Mutations in a minibinder designed against an XdhC Rossmann domain-containing protein

The target, an XdhC Rossmann domain-containing protein from Chloroflexota, has the sequence: MIIVGAGHIAIPLTTFAKTLNYRVVVIDARAAFATQERFPHADELIVAWPDEILSQRPLYPSTSVAVLTHDPKFDEPTLKVLLERHTGYIGAIGSRKTSAERAERLKQQGLSPEQLERIHGPIGLNIGATSPEEIALAIIAQIVAYRHDKQP

The starting design, a 94-residue minibinder, has the sequence: SNYDKYDPDVLFRIYDIFEEYGEEMGALNPDFAYYLDLAREVIADVREYLEEGRYDYDLAVSLVFLFEDPELLEYIARQIAEEHPELNAFFENH

Modelled complex:
Amino acid sequence: MIIVGAGHIAIPLTTFAKTLNYRVVVIDARAAFATQERFPHADELIVAWPDEILSQRPLYPSTSVAVLTHDPKFDEPTLKVLLERHTGYIGAIGSRKTSAERAERLKQQGLSPEQLERIHGPIGLNIGATSPEEIALAIIAQIVAYRHDKQP
Amino acid sequence: SNYDKYDPDVLFRIYDIFEEYGEEMGALNPDFAYYLDLAREVIADVREYLEEGRYDYDLAVSLVFLFEDPELLEYIARQIAEEHPELNAFFENH
């Protein structure tokens, strides 16, 4: 599992993913967030531009990516790289309003409707989540549901 | 327990402080101005949700973002103050 954005949701998401025996890579260009103190439990912690790292890493249909930066400067280039590759689950954080606005900007950047449909946005199952931990729970549940549907 | 740490009134007070120094900090570091501008957009959304009585996922995600952004803004402000000690008044009042 790859988590882009080392904020408050990424911490409990890493914990849940490790509990489910996922290998977890956390990527954030912002050194203030991507610290060992916040992520002692991640398998890899990478301070880098996410689009640059993800264009260089092998990505598989079994790879799940959660984009949690909530910052167009990082999340839109990241999503563009992911949608041009054969990744599995792709989710992106944001309100319904933010998710719709981002989809429109990505369309204006030349992404097809078929590519945009691959984004789970707003990220996570609709469980009425109201905390970082509950949002992370909704995300990991959506990822598990996605992987189950792909393993008949 | 976790919903209490995302109190909108606490949040708005924090951003009032950042706005007080926003022009000065933004002139010294464009990232401060950029993240403060992002926050202003989300604050407007949060105010709308609260006025409409919406306490759903959209409010929750917006509040999580707004509480993450002060950590980043404070980090940038500390970097600026290392080079411009006259701005240490920001940390003395907050």

The target site is built largely from loops around His8, Arg30 to Phe33, Thr69 to Asp71, Ile93 to Ser95, Pro122 and Thr130. Target helices add nonpolar Ile9, Pro132 and Ile135 and basic Lys73, Arg96 and Lys97. The binder meets this surface mainly with its second and third helices. All structures, and all gains, losses and ties in binding, are computed rather than measured. Each trial is compared with the parent sequence, the best design up to that point.

Trial 1 mutates binder Leu38 to Arg, Tyr57 to Gln, Ala60 to Phe and Val61 to Ile. In the parent, Leu38 rests on target Asp71, Ala60 on target Thr130, and Val61 on target Ile93 and Gly94. Tyr57 lies against target Pro122 and Ile135 and hydrogen-bonds to the Ile123 backbone. In this variant, the predicted interaction is greatly weakened. No reliable bound arrangement emerges, and no single mutation can be blamed.

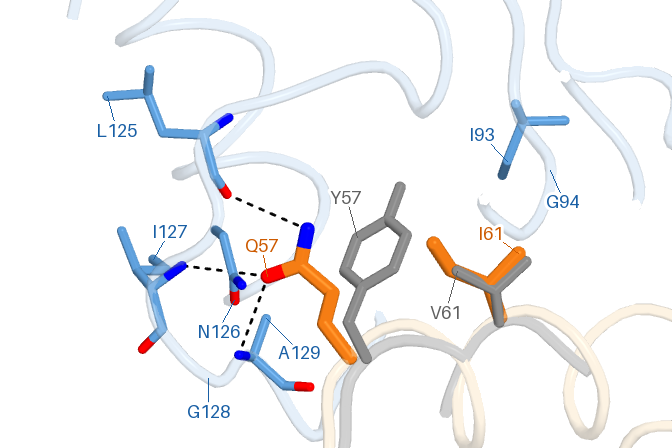
Tyr57 to Gln and Val61 to Ile near target Ile93, Gly94 and Leu125 to Ala129, with old side chains gray, new ones orange and target residues blue. Each close-up shows one of several predicted models, with close polar atoms joined by dashes; the text counts only contacts that most of the models share.

Trial 2 mutates binder Phe67, which only grazes target His8, to Tyr. The predicted consequence is weakened binding. The complex cannot be modelled with confidence, and so marginal a contact does not explain why an added hydroxyl matters.

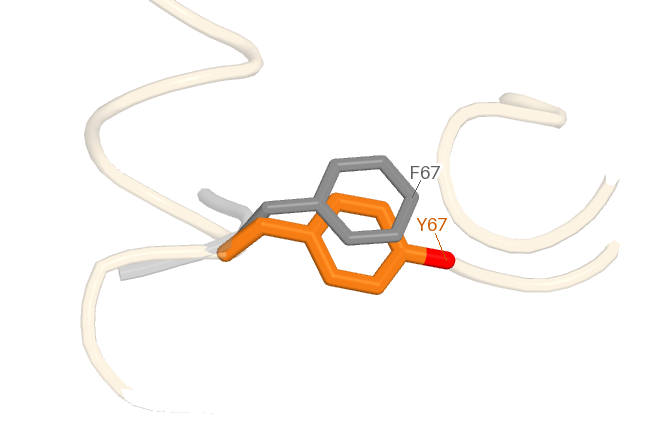
Phe67 to Tyr, with no target residue close enough to draw.

Trial 3 mutates binder Tyr34 to Glu. The tyrosine hydrogen-bonds to target Asp71 and lies against both it and Lys73. The variant is predicted to be strongly affinity-lowering. Its placement is uncertain, but a plausible cause is that a ring and hydrogen-bond donor give way to a negative charge beside the target aspartate.

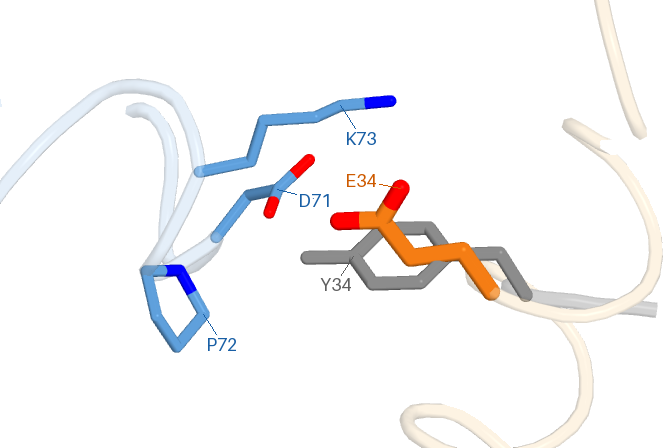
Tyr34 to Glu, overlaid on the parent's pose, with target Asp71, Pro72 and Lys73.

Trial 4 mutates binder Val64, which sits on target Ile9 and Pro132, to Ile, and binder Phe67, at the edge of target His8, to Arg. For predicted binding, the pair is beneficial. Ile64 keeps the same partners, and Arg67 settles against target His8. The extra carbon of isoleucine may fill the nonpolar patch better, although either mutation could be responsible. Both enter the parent sequence.

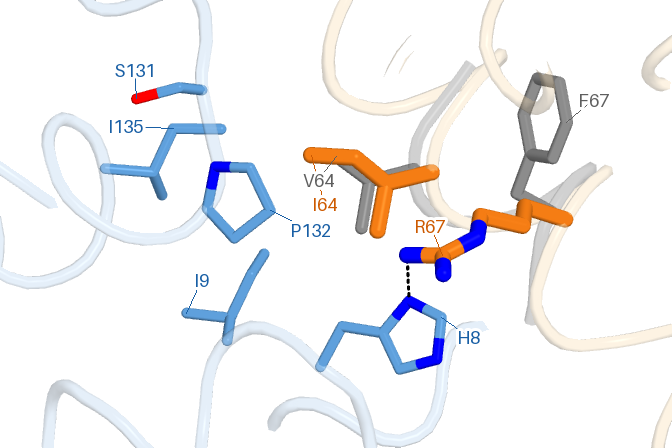
Val64 to Ile and Phe67 to Arg, with target His8, Ile9, Ser131, Pro132 and Ile135.

Trial 5 mutates binder Ala60, which touches target Thr130, to Lys, and binder Glu68 to Asp. The glutamate lies against target Gly7 and His8 and hydrogen-bonds to the His8 backbone. This binder is expected to engage the target far less tightly than the parent does. No dependable complex is obtained. Lysine may suit the space beside the threonine poorly, and aspartate has less reach than glutamate.

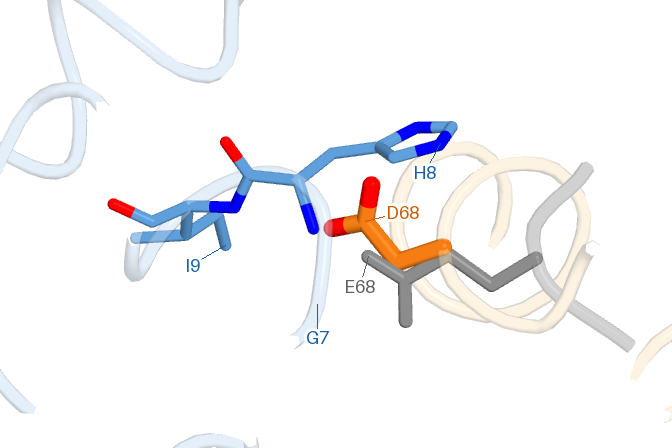
Glu68 to Asp, overlaid on the parent's pose, with target Gly7, His8 and Ile9.

Trial 6 mutates binder Glu68 to Asp alone, again at the contact with target Gly7 and His8. In this variant, the modelled interaction is weakened. Asp68 keeps the backbone bond and adds a hydrogen bond to the target His8 side chain, but it leaves Gly7, and binder Tyr6 loses its own bond to His8. The longer glutamate appears to fit this loop better. The milder loss suggests that Lys60 added to the penalty in trial 5.

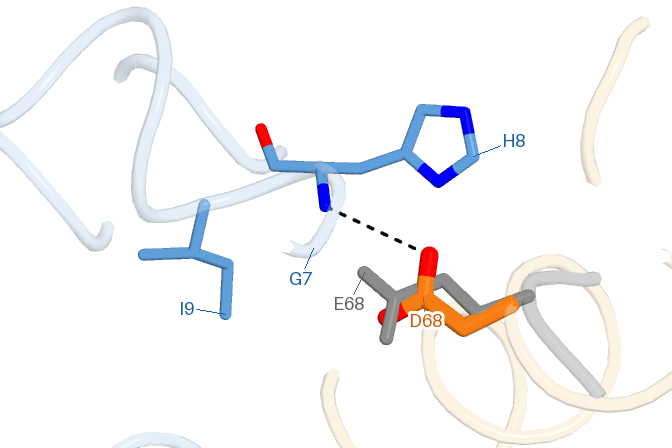
Glu68 to Asp, with target Gly7, His8 and Ile9.

Trial 7 mutates binder Leu87, a fourth-helix residue with no persistent target contact, to Phe. The computed consequence is strengthened binding. Phe87 also stays off the target, while binder Asp45 now packs against its salt-bridge partner, target Lys97. The effect is presumably indirect, perhaps through the packing of the binder's helices. Phe87 is carried forward.

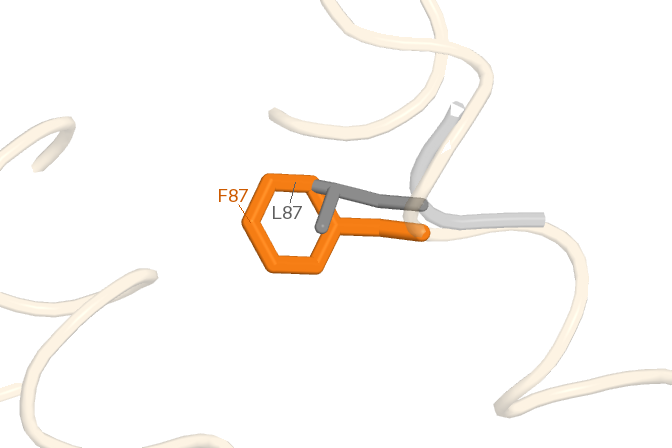
Leu87 to Phe, with no target residue within drawing range.

Trial 8 mutates binder Tyr75, which rests on target Ala32, to Trp. The variant is predicted to be strongly affinity-lowering. It has no well-defined position on the target, so the contacts offer no explanation.

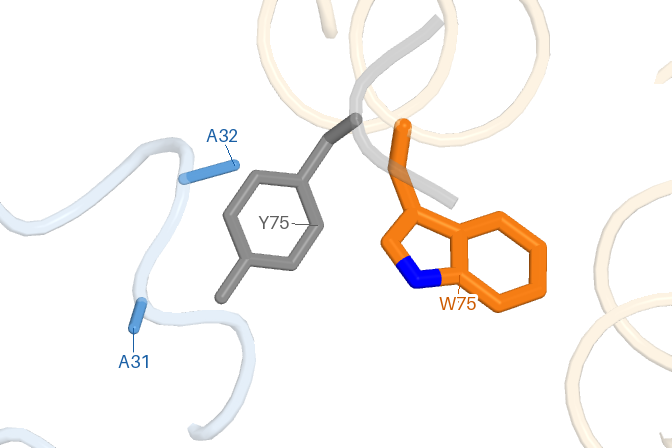
Tyr75 to Trp, overlaid on the parent's pose, with target Ala31 and Ala32.

Trial 9 mutates binder Tyr6 to Lys, Asp45 to Ile, Tyr55 to Arg and Leu72 to Tyr. The old residues respectively lie on target Pro132, pair with Lys97, brush Thr130 and rest on Phe33. For predicted binding, the combination is very harmful. No credible docking is found. Removing a salt bridge and adding positive charge against a partly basic site may both contribute.

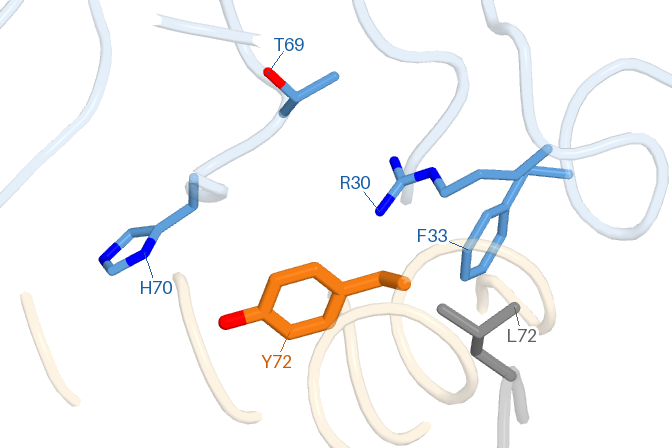
Leu72 to Tyr, overlaid on the parent's pose, with target Arg30, Phe33, Thr69 and His70.

Trial 10 mutates binder Arg54, close to the similarly charged target Arg96, to Lys, and binder Glu71, which hydrogen-bonds to target His8, to Arg. This binder is expected to engage the target much less tightly than the parent does. Lys54 makes no lasting contact. Arg71 reaches the backbone of target Ala32 and the Phe33 ring, but gives up the His8 bond and approaches target Arg38. The lost bond and new repulsion are likely causes, though the mutations are not separated.

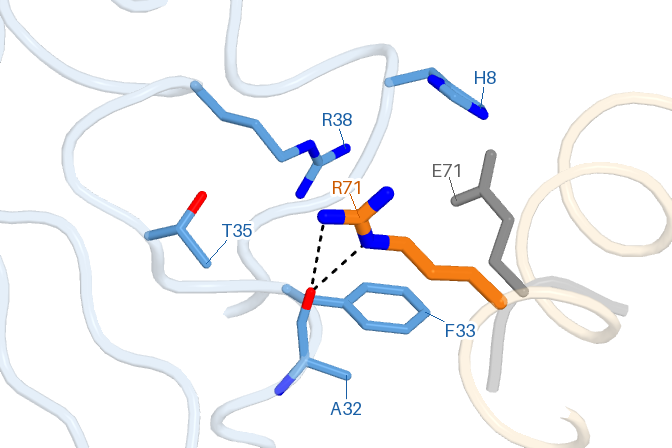
Glu71 to Arg, with target His8, Ala32, Phe33, Thr35 and Arg38.

Trial 11 mutates binder Lys5 to Pro, Ile14 to His, Asp69 to Leu and Pro70 to Val, all at positions without steady target contact. In this variant, the predicted interaction is strengthened. The new residues also stay off the target, but binder Tyr6 gains packing on target His8, binder Val61 on target Ser95, and binder Phe65 on target Asp71. Binder Tyr35 loses its hydrogen bond to that aspartate. Replacing a proline within the third helix may help seat it, but credit belongs to the group. All four join the parent sequence.

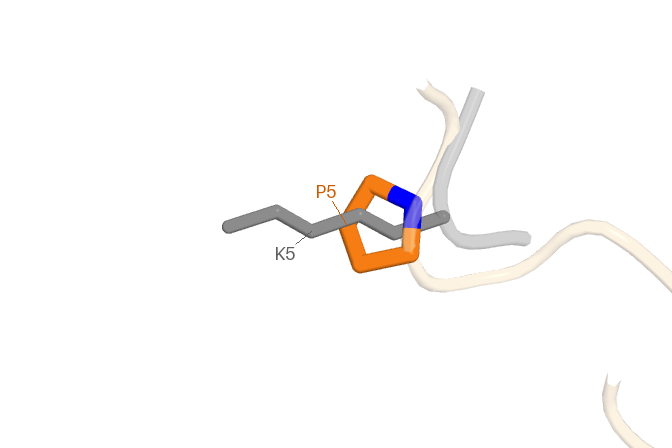
Lys5 to Pro, with no target residue near enough to show.

Trial 12 mutates binder Asp37, which has no steady partner on the target, to Asn, and binder Tyr75, on target Ala32, to Trp. The predicted consequence is roughly preserved binding, and the parent is kept. Trp75 covers target Ala31 as well as Ala32, while binder Leu72 loses contact with target Arg30. The contrast with trial 8 suggests that tolerance of tryptophan depends on the surrounding sequence, whether Asn37 or the mutations from trial 11.

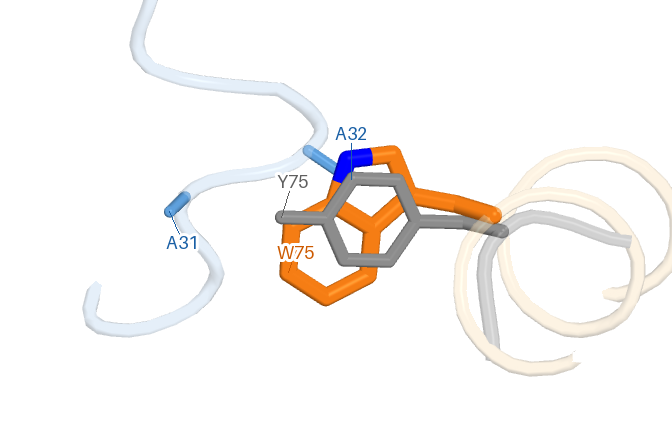
Tyr75 to Trp, with target Ala31 and Ala32.

Trial 13 mutates binder Val61, now against target Ile93, Gly94 and Ser95, to Ile. The variant is predicted to be about affinity-preserving and is not adopted. Ile61 additionally reaches target His70, while binder Asp58 loses its packing on target Arg96. These changes may offset each other.

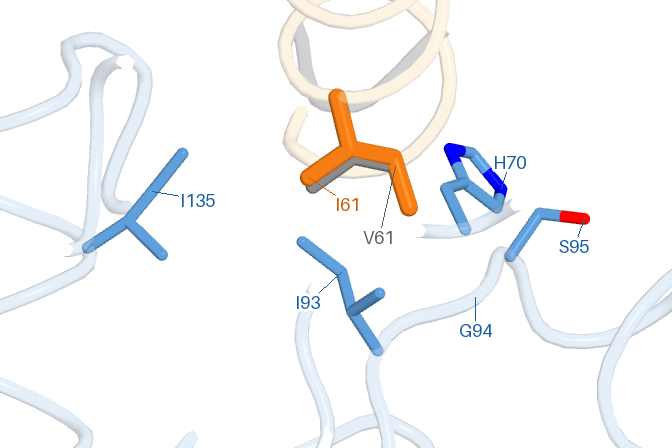
Val61 to Ile, with target His70, Ile93, Gly94, Ser95 and Ile135.

Trial 14 mutates binder Glu41 to Lys, Arg67 to Tyr, Glu68 to Asp and Leu69 back to Asp. Glu41 and Leu69 have no steady contacts, Arg67 now only skims target His8, and Glu68 touches target Gly7, His8 and Phe33. For predicted binding, the set is harmful. Tyr67 packs on target His8, Asp69 hydrogen-bonds to target His70, and Lys41 stays clear. Asp68, however, retains only the backbone bond, and binder Tyr6 loses its hold on target His8. As in trial 6, disturbance around this histidine may outweigh gains elsewhere.

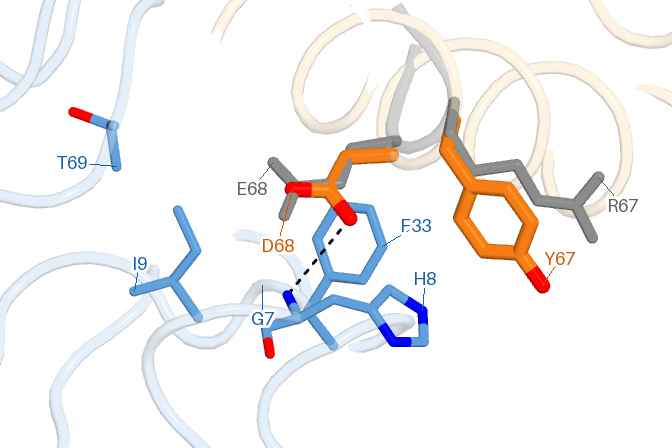
Glu68 to Asp and Arg67 to Tyr, with target Gly7, His8, Ile9, Phe33 and Thr69.

Trial 15 mutates binder Tyr57 to Leu, Asp58 to Tyr, Ala60 to Leu and Phe65 to Lys. Tyr57 contacts target Pro122, Ile123 and Ile135, while Asp58 touches target Ser95 and binds Arg96 through both its charge and its backbone. Ala60 meets target Thr130, and Phe65 covers target His70 and Asp71. This binder is expected to engage the target less tightly than the parent does. Leu57 keeps only target Ile135, Tyr58 lies on target Ser95 and Pro122, and Leu60 extends to target Ser131 and Ile135. Lys65 bonds to the backbone of target Thr69 and His70 but nears Arg30. The salt bridges to target Arg96 from position 58 and to Lys97 from position 45 disappear, probably costing more than the new contacts return.

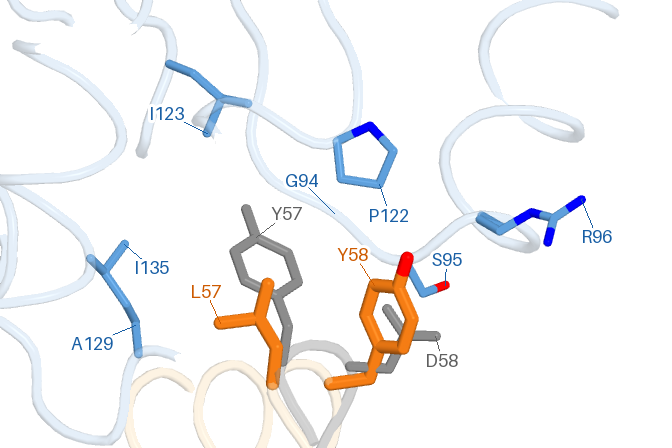
Tyr57 to Leu and Asp58 to Tyr, with target Gly94 to Arg96, Pro122, Ile123, Ala129 and Ile135.

Trial 16 mutates binder Arg54 to Gln, Asp56 to Asn, Asp58 to Phe and Leu72 to Lys. Arg54 sits near target Arg96, with which both aspartates form salt bridges, and Leu72 lies on target Arg30 and Phe33. In this variant, the modelled interaction is greatly weakened. Gln54 has no steady partner, Asn56 brushes target Ala129 and Thr130, Phe58 rests on target Ser95, Arg96 and Pro122, and Lys72 keeps only target Phe33. Leaving target Arg96 without its acidic partners is a likely cause, compounded by binder Tyr6 leaving target His8 and binder Asp45 losing its bridge to target Lys97.

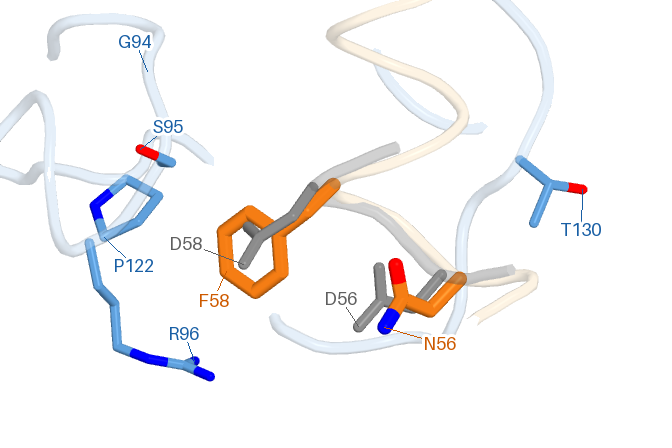
Asp58 to Phe and Asp56 to Asn, with target Gly94 to Arg96, Pro122 and Thr130.

Trial 17 mutates binder Ile64, on target Ile9 and Pro132, to Ser, and binder Leu72, on target Arg30 and Phe33, to Phe. The predicted consequence is weakened binding. Ser64 scarcely reaches target His8 and Ile9, while Phe72 adds target Ala32. Binder Asp31 and Glu68 form new salt bridges to target Lys73 and Arg30 respectively, but Glu68 and binder Tyr6 lose their hydrogen bonds to target His8. The small, polar serine probably leaves the nonpolar patch underfilled, although the phenylalanine may also shift the binder.

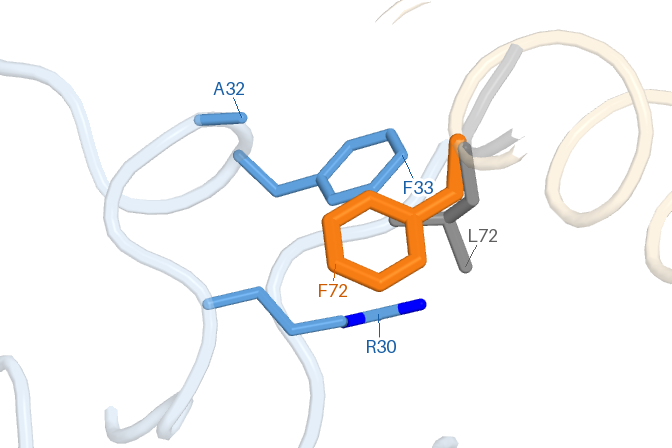
Leu72 to Phe, with target Arg30, Ala32 and Phe33.

The best design overall is that of trial 11, carrying Lys5 to Pro, Ile14 to His, Val64 to Ile, Phe67 to Arg, Asp69 to Leu, Pro70 to Val and Leu87 to Phe. It has a confidently modelled interface and is predicted to bind far better than the starting design.

Its sequence is: SNYDPYDPDVLFRHYDIFEEYGEEMGALNPDFAYYLDLAREVIADVREYLEEGRYDYDLAVSLIFLRELVELLEYIARQIAEEHPEFNAFFENH

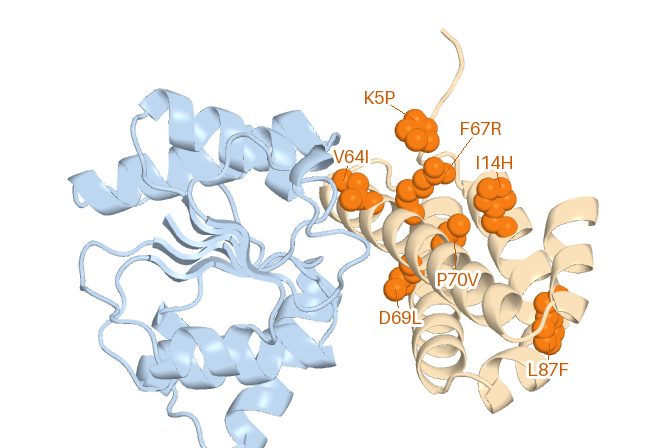
The final complex, with the target pale blue, the binder pale orange and side chains that differ from the start as orange spheres.

Against this target, the predictions favor a third helix that lays nonpolar side chains between polar anchors. Binder position 64 suits Ile against target Ile9 and Pro132, position 61 accepts Val or Ile over target Ile93 and Gly94, and the best design keeps Tyr57, a small Ala60, Phe65 and Leu72. Target His8 is best served by binder Glu68, Glu71 and Tyr6, and target Asp71 by binder Tyr34. Acidic residues at binder positions 45, 56 and 58 complement target Lys97 and Arg96. Positions away from the interface can also improve predicted binding, as Phe87 shows.

The clearest mutations to avoid, each tested alone, are Tyr34 to Glu, Glu68 to Asp and Phe67 to Tyr, while Tyr75 to Trp is at best neutral. With less certainty, because the mutations came in groups, the predictions also disfavor Ser at binder position 64, removal of the acidic anchors, and new positive charge near target Arg30 or Arg38.